# Computed effects of binder mutations against the C-deglycosylation enzyme beta subunit

The target was the C-deglycosylation enzyme beta subunit from Spirosomataceae; the sequence used may be one domain of it. The binder was a 68-residue minibinder. All structures and outcomes below are model predictions rather than measurements, so real binding may differ.

Target sequence: MYEKYMIVPERAKKTEKGFEIGARLPYYRGVSLSMVEEIEVSLDGETLPQSDVAITVHGNTYNLEQRENETDDRWEMGEVATLSVAKAGDLSAGEHTIGLKINLRIGYMPFPSIRVFEKKVNF

Starting binder sequence: SGMFEEARRELKRIVGERKVREALRGLEELEERVREEVARTGNLELFPQFMEVVDEITELQVEVMDAQ

The predicted pose of the binder on its target:
């Protein structure tokens, strides 16, 4: 079950604006960022706005609007992207549950590729 | 045996030998065959069946890598 590896807990950390997690593409080959239909992150059961999630690949950071329009830069197979999540309020140190949904639009398929998983991480 | 059963067997062998690039190439070749068969027959159900193979093979690849 490939989705059980899409959350990379070793890269979880608190940031000034919220937190970061690592994410591995749940597909066997790379996709352009515009093929990424949805990135949904939840923290301890709270689903965070998708507009508050940015993805960093190759040192380039894309917010939701930038990602939707990015046809050239790619999230590659085996590449761990950084998901930067804005969240107001205190984030306690220690164990939290991260939920991740990745929805990919694969051009030749008549249906979306949707992967969902939850994993405990430490901040 | 069918196309997908044959592909599962061969790709699982390749993954067991830790030949990552060869396994990915095999998935790409299977994808091409699936697209051709859908074009010939109109059987769109071959796409979900291909994705089942992708899921099995990629999960096995990660498990093999994690076991090291």
């Amino acid at each position: 079950m490939y989705e059980k590896y899409m959350i990379v807990p070793e890269r979880a950390k608190k940031t000034e604006k919220g937190f970061e997690i690592g994410a591995r593409l749940p597909y066997y080959r790379g996709v352009s960022l515009s093929m990424v239909e949805e990135i949904e992150v939840s923290l301890d059961g709270e689903t965070l706005p998708q507009s508050d999630v940015a993805i960093t690949v190759h040192g380039n950071t894309y917010n939701l609007e930038q990602r939707e329009n990015e046809t050239d830069d790619r999230w590659e197979m085996g590449e761990v992207a950084t998901l930067s999540v804005a969240k107001a309020g205190d984030l306690s140190a220690g164990e939290h549950t991260i939920g991740l949904k990745i929805n990919l639009r694969i051009g030749y398929m008549p249906f979306p590729s949707i992967r969902v998983f939850e994993k405990k991480v430490n901040f | 045996s069918g196309m997908f059963e044959e592909a599962r067997r061969e790709l699982k062998r390749i993954v067991g030998e830790r030949k990552v690039r060869e396994a990915l190439r095999g998935l790409e070749e299977l994808e091409e065959r699936v697209r051709e068969e859908v074009a010939r027959t109109g059987n769109l159900e071959l796409f979900p069946q291909f994705m089942e193979v992708v899921d099995e093979i990629t999960e096995l690849q990660v498990e093999v890598m994690d076991a090291q």

The site on the target combined a short helix near the N-terminus (Tyr2 to Tyr5), two strand residues (Ser113 and Arg115) and several loops contributing Met1, Leu25 to Arg29, Met77, Ile106 and Tyr108 to Phe111. It was rich in tyrosine, with charged residues at Glu3, Lys4, Arg29 and Arg115.

The starting binder met this surface with helices 2 and 3. From helix 2, Leu24 and Leu27 lay against target Tyr28, Glu31 formed a salt bridge with Arg29 and hydrogen bonds to Tyr28 and Tyr108, and Arg35 rested on Tyr108. From helix 3, Phe47, Pro48, Phe50, Met51, Val54, Thr58 and Val62 made mostly nonpolar or aromatic contacts, while Asp55 and Glu59 paired with target Arg115 and Lys4.

## 1. p.Pro48Glu

The p.Pro48Glu mutation was predicted to spare affinity for the target, and the current lead kept Pro48. This residue sits in helix 3, where proline packed against target Phe111. Glutamate held the same contact, which may be why the exchange cost little. Elsewhere, binder Glu59 lost its salt bridge with target Lys4, without a visible penalty overall.

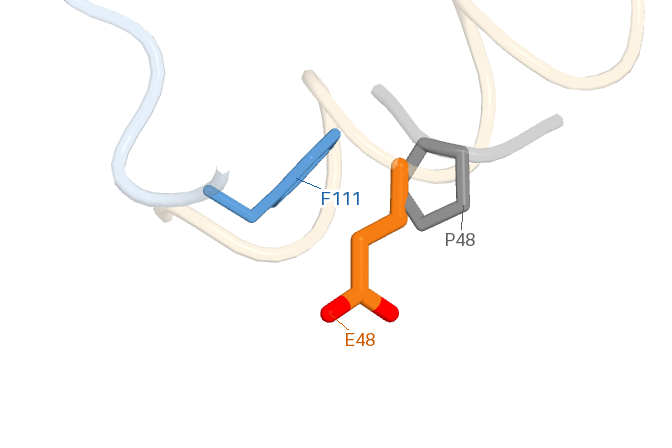
Close-up of p.Pro48Glu with target Phe111; the old side chain is gray, the new one orange and the target residue blue. The close-ups each come from a single predicted structure, whose polar contacts are dashed; the description keeps to bonds found in a majority of the models.

## 2. p.Arg35Glu + p.Asp55Pro

Once p.Arg35Glu + p.Asp55Pro was introduced, the binder became a weaker binder by prediction, and neither mutation was carried forward. In the current lead, Arg35 in helix 2 packed against target Tyr108, and Asp55 in helix 3 formed a salt bridge with target Arg115. The model could not place either replacement reliably. Proline is a poor fit within a helix and cannot replace the lost negative charge, so it may have contributed, but the pair was not separated.

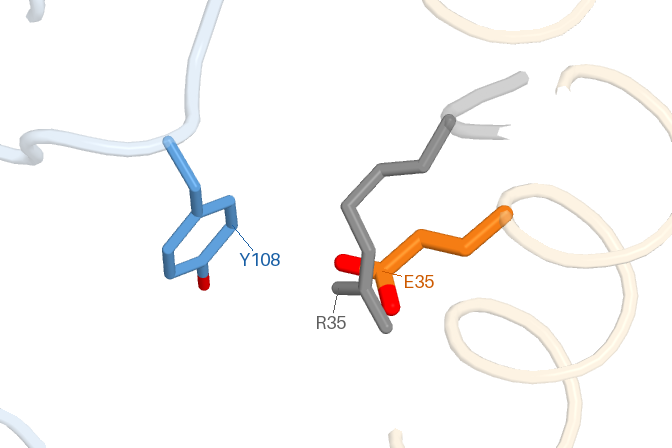
Close-up of p.Arg35Glu with target Tyr108.

## 3. p.Met51Glu

The p.Met51Glu mutant looked like a worse binder than the current lead in the prediction, so Met51 was retained. This helix 3 methionine packed on target Tyr27 and Met109. Glutamate at the same position had no dependable placement. A likely reason is that a charged side chain is poorly suited to a spot where methionine had met largely nonpolar surface.

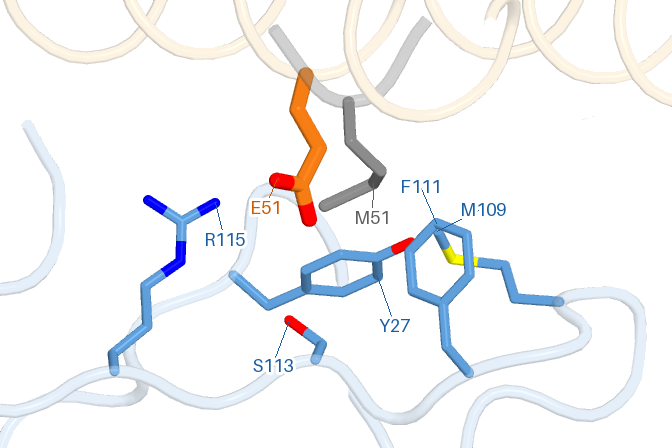
Close-up of p.Met51Glu with target Tyr27, Met109, Phe111, Ser113 and Arg115.

## 4. p.Thr58Met

p.Thr58Met — predicted call: better. The mutation was carried forward in a new current lead. Thr58, in helix 3, had touched target Tyr2 and Tyr28. Methionine kept both contacts and added Pro26 and Tyr27. Its longer, nonpolar side chain probably covered more of this tyrosine-rich surface. Nearby, binder Glu31 gained a hydrogen bond to Tyr27, Glu59 came to rest on Tyr5, and Val62 reached Arg24.

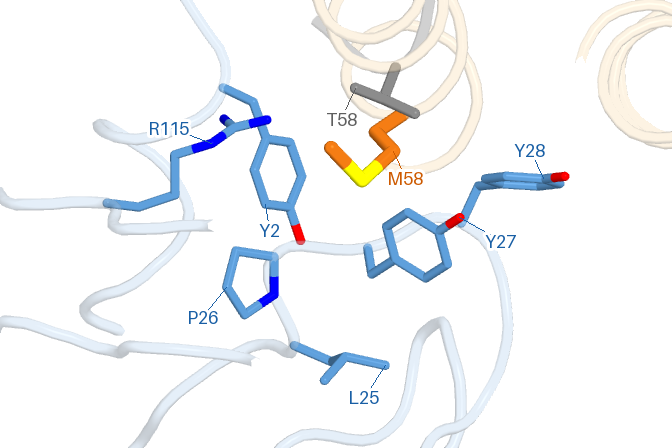
Close-up of p.Thr58Met with target Tyr2, Leu25, Pro26, Tyr27, Tyr28 and Arg115.

## 5. p.Arg35Gln + p.Asp55Ser

The p.Arg35Gln + p.Asp55Ser mutations were predicted to boost affinity for the target, and both entered the current lead. In helix 2, Gln35 preserved the packing on target Tyr108 that Arg35 had made. In helix 3, Asp55 had paired with Arg115 and packed on Tyr2, but it also lay near the like-charged Glu3. Ser55 made only slight contact with this group.

Removing the repulsion from Glu3 may have offset the lost salt bridge, although the two mutations were not tested apart. Other contacts moved in both directions: the backbone of binder Met51 gained a hydrogen bond to Arg115 and Glu63 gained a salt bridge with Lys4, while Asp66 lost one with Arg24.

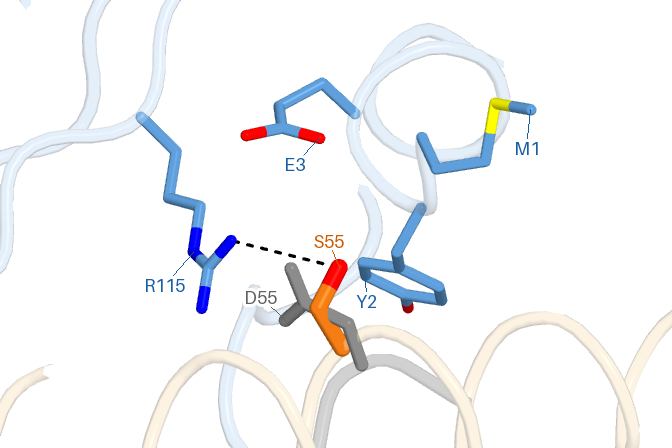
Close-up of p.Asp55Ser with target Met1, Tyr2, Glu3 and Arg115.

## 6. p.Glu31Arg

Once p.Glu31Arg was introduced, the binder became a tighter binder by prediction, and Arg31 joined the current lead. The contacts alone would not have suggested this. Glu31, in helix 2, had a salt bridge with target Arg29, hydrogen bonds to Tyr27, Tyr28 and Tyr108, and packing on the last two. Arg31 kept the hydrogen bond to Tyr28 and the packing on Tyr108, but placed a positive charge near Arg29. The listed contacts therefore do not explain the gain.

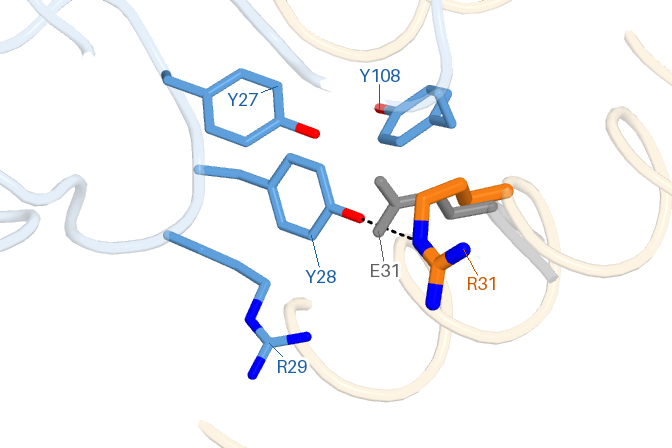
Close-up of p.Glu31Arg with target Tyr27, Tyr28, Arg29 and Tyr108.

## 7. p.Phe47Ile

The p.Phe47Ile mutant looked like a far worse binder than the current lead in the prediction, and Phe47 stayed. This helix 3 residue spanned target Tyr108, Met109, Pro110 and Phe111. Isoleucine reached only Pro110 and Phe111. It is also nonpolar, so the likelier problem was the loss of the larger aromatic ring and its broader coverage. New contacts elsewhere, including a hydrogen bond from binder Ser55 to target Arg115, did not make up for it.

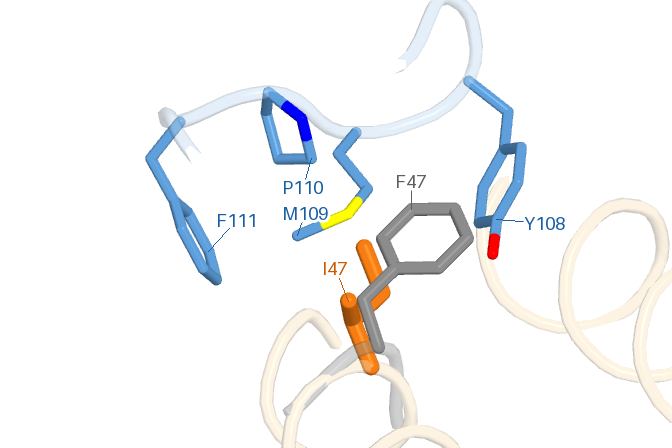
Close-up of p.Phe47Ile with target Tyr108, Met109, Pro110 and Phe111.

## 8. p.Glu52Asp + p.Ser55Asp

p.Glu52Asp + p.Ser55Asp — predicted call: worse. The current lead was unchanged. Both residues are in helix 3. Glu52 had made only marginal contact with target Met1, and Asp52 made none that was steady. Ser55 had formed a side-chain hydrogen bond to the backbone of Tyr2; Asp55 instead made a salt bridge with Arg115 while lying close to the like-charged Glu3. That repulsion may have outweighed the new pairing, but the effects of the two mutations cannot be separated.

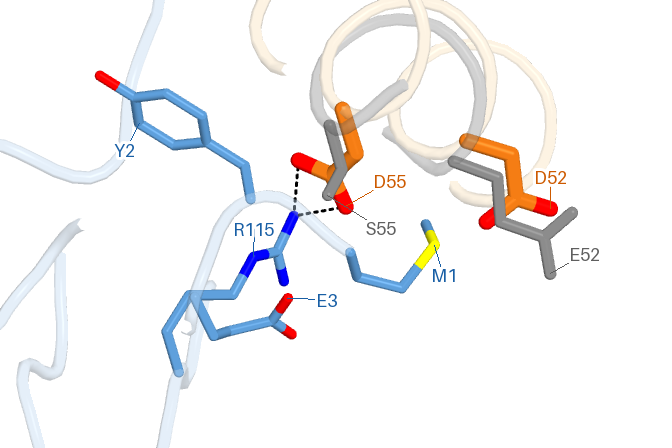
Close-up of p.Glu52Asp and p.Ser55Asp with target Met1, Tyr2, Glu3 and Arg115.

## 9. p.Arg31Ala

The p.Arg31Ala mutation was predicted to compromise affinity for the target severely, and Arg31 was kept. Alanine removed the hydrogen bond to target Tyr28 and the packing on Tyr108, leaving only slight contact with both. It also removed the positive charge near Arg29, yet this brought no net benefit. The loss probably reflects how little a small, nonpolar side chain can offer between two tyrosines.

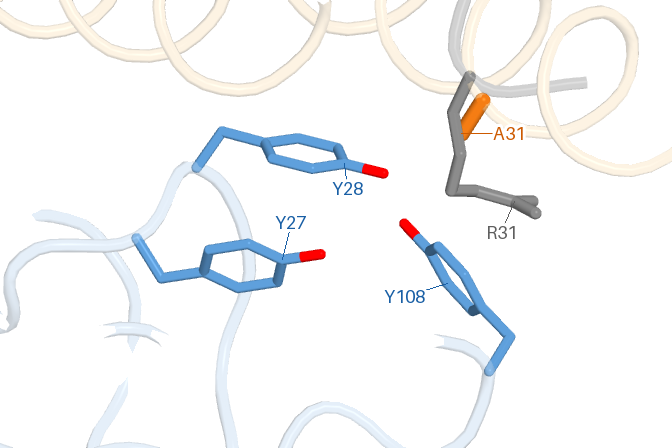
Close-up of p.Arg31Ala with target Tyr27, Tyr28 and Tyr108.

## 10. p.Glu63Lys

Once p.Glu63Lys was introduced, the binder became a weaker binder by prediction, and Glu63 remained in the current lead. Near the end of helix 3, Glu63 formed a salt bridge with target Lys4 and both hydrogen-bonded to and packed on Tyr5. Lys63 retained only a slight contact with Tyr5. The reversed charge could no longer pair with Lys4, which is the probable cause. Binder Glu59 also lost its packing on Tyr2 and Lys4.

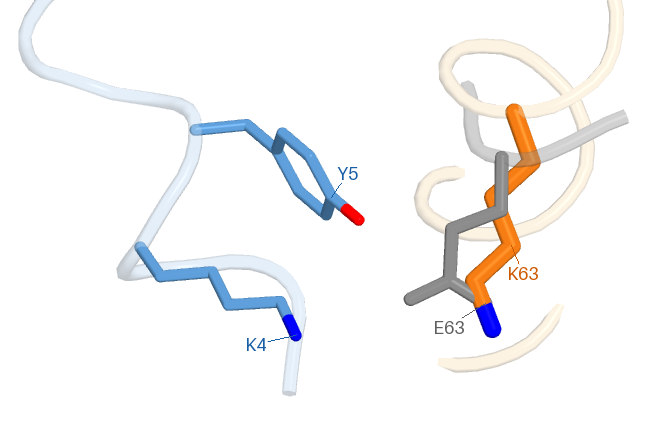
Close-up of p.Glu63Lys with target Lys4 and Tyr5.

## 11. p.Val62Glu

The p.Val62Glu mutant looked like a far worse binder than the current lead in the prediction, so Val62 was retained. This helix 3 valine packed against target Tyr2 and Tyr5. Glutamate kept the contact with Tyr5 but lost the one with Tyr2. Putting a charge where a nonpolar side chain had met two aromatic residues was probably unfavorable. Binder Met58 also lost its packing on Tyr27, and the backbone hydrogen bond from Met51 to Arg115 disappeared.

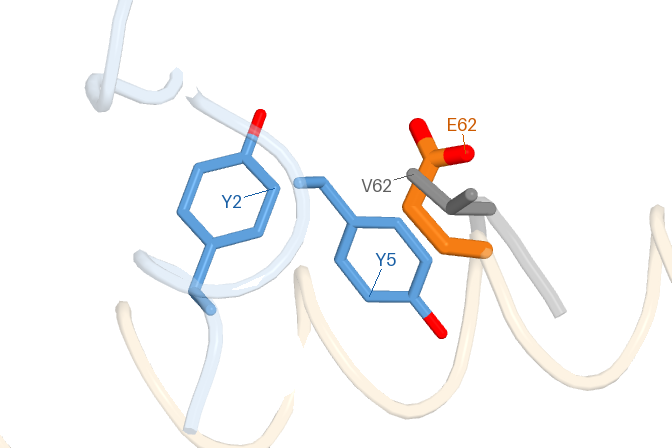
Close-up of p.Val62Glu with target Tyr2 and Tyr5.

## 12. p.Gly16Ser + p.Glu28Asp

p.Gly16Ser + p.Glu28Asp — predicted call: better. Both mutations entered the current lead. Residue 16, in helix 1, had no steady target contact before or after. In helix 2, Asp28 preserved the hydrogen bond to target Tyr28 and the salt bridge with Arg29, but not the packing on Arg29. Binder Leu24 took up packing on Arg29 instead, and Arg31 no longer lay close to that like charge. These shifts may have helped, although this mutant alone could not show which mutation mattered.

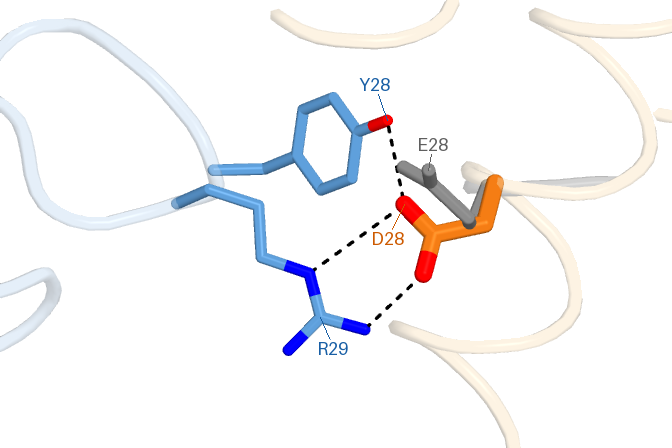
Close-up of p.Glu28Asp with target Tyr28 and Arg29.

## 13. p.Asp28Glu

The p.Asp28Glu mutation was predicted to compromise affinity for the target, and Asp28 was kept. With Ser16 unchanged, this comparison isolated position 28. Glutamate retained the hydrogen bond to target Tyr28 and the salt bridge with Arg29, and even regained packing on Arg29. However, binder Leu24 lost its contact with Arg29, and Arg31 again sat near that like charge. The shorter acid therefore seemed to suit its neighbors better, not to bond more extensively itself.

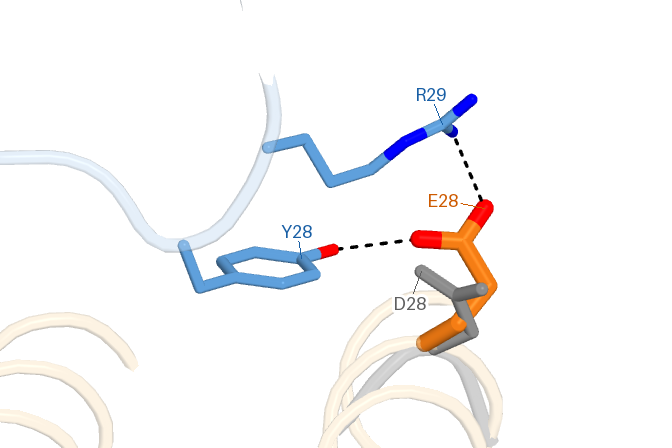
Close-up of p.Asp28Glu with target Tyr28 and Arg29.

## 14. p.Glu22Arg + p.Glu29Arg

Once p.Glu22Arg + p.Glu29Arg was introduced, the binder became a weaker binder by prediction, and both glutamates stayed. Neither helix 2 position had a steady target contact in either form. Indirect changes included the loss of Leu24 packing on target Arg29 and of Glu59 packing on Lys4, while binder Val62 gained contact with Arg24. The contacts do not clearly explain the result, and the two mutations were not separated.

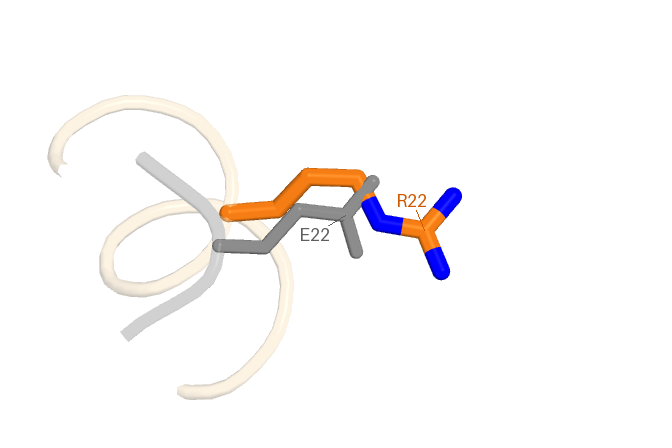
Close-up of p.Glu22Arg, with no target residue close enough to be drawn.

## 15. p.Gln61Ala

The p.Gln61Ala mutant looked like neither a better nor a worse binder than the current lead in the prediction, and Gln61 was kept. This helix 3 side chain only grazed target Met77, and alanine did the same, so little was directly at stake. Surrounding contacts were exchanged: binder Met58 and Met65 gained packing on Met77, whereas Glu63 lost its salt bridge with Lys4 and Leu24 its packing on Arg29.

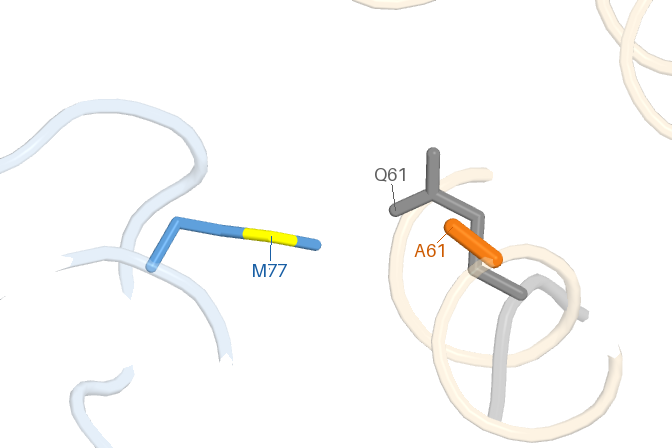
Close-up of p.Gln61Ala with target Met77.

## 16. p.Ala7Asp + p.Glu45Gly

p.Ala7Asp + p.Glu45Gly — predicted call: no difference. The current lead kept Ala7 and Glu45. Residue 7, in helix 1, and residue 45, in helix 3, had no steady contact with the target before or after mutation. Their distance from the interface is consistent with the neutral result.

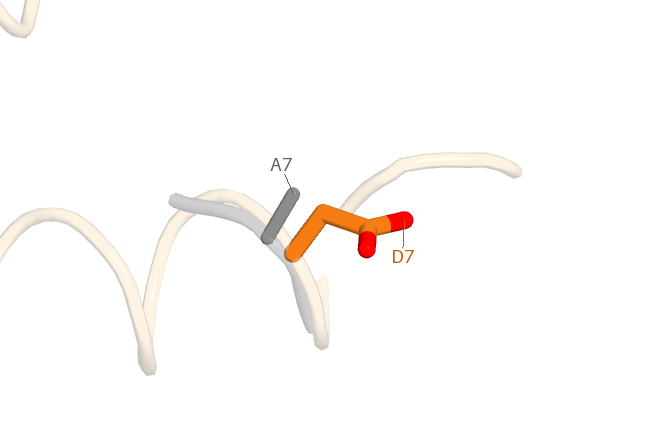
Close-up of p.Ala7Asp, with no target residue close enough to be drawn.

## Final design

The best design overall was the lead established by p.Gly16Ser + p.Glu28Asp. It also carried p.Thr58Met, p.Arg35Gln, p.Asp55Ser and p.Glu31Arg, and was predicted to bind far better than the starting binder.

Final binder sequence: SGMFEEARRELKRIVSERKVREALRGLDELRERVQEEVARTGNLELFPQFMEVVSEIMELQVEVMDAQ

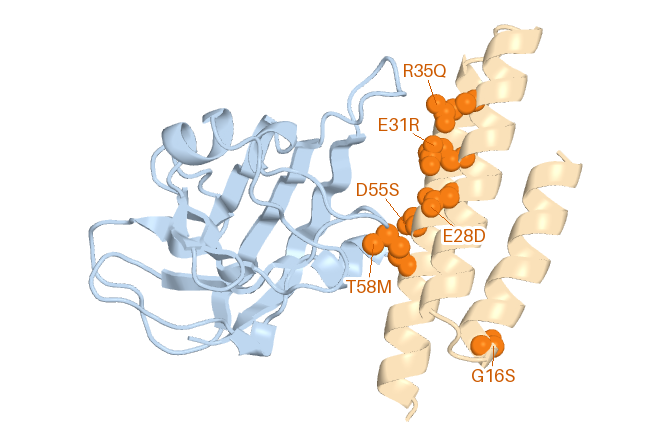
The whole final complex, with the target pale blue, the binder pale orange and the side chains that differ from the start shown as orange spheres.

## What this target wants from a binder

The predictions favor a nonpolar and aromatic core on helix 3, facing the target's tyrosines and neighboring loops. Position 47 calls for a broad aromatic side chain: phenylalanine spanned Tyr108 to Phe111, and isoleucine was far worse. Position 62 favors valine against Tyr2 and Tyr5, and position 51 favors methionine against Tyr27 and Met109; glutamate was unfavorable at both. At position 58, methionine improved on threonine by reaching more of the surface around Tyr27 and Tyr28.

Polar and charged residues appear most useful where they match a particular neighbor. Glutamate at 63 suits Lys4 and Tyr5, while lysine does not. Aspartate at 28 is favored over glutamate, although both pair with Arg29. Arginine at 31 is favored over glutamate and, by a wide margin, over alanine; its contacts with Tyr28 and Tyr108 are plausible assets, but they do not explain its advantage over glutamate.

Position 55 illustrates why a salt bridge is not automatically a gain. Designs with serine there ranked above those with aspartate, which can pair with Arg115 but lies near Glu3. Other mutations accompanied each comparison, so this remains tentative. Glutamine at 35 and serine at 16 likewise came with other mutations, and their own contributions are unknown.

Positions 48 and 61 tolerated the single replacements tried, and the joint change at 7 and 45 was neutral. Distance from the target is no guarantee of tolerance, however: the paired arginines at 22 and 29 were unfavorable without touching it. Overall, the predictions advise against placing charge in the nonpolar contacts at 51 and 62, shrinking the side chains at 47 and 31, or reversing the charge at 63.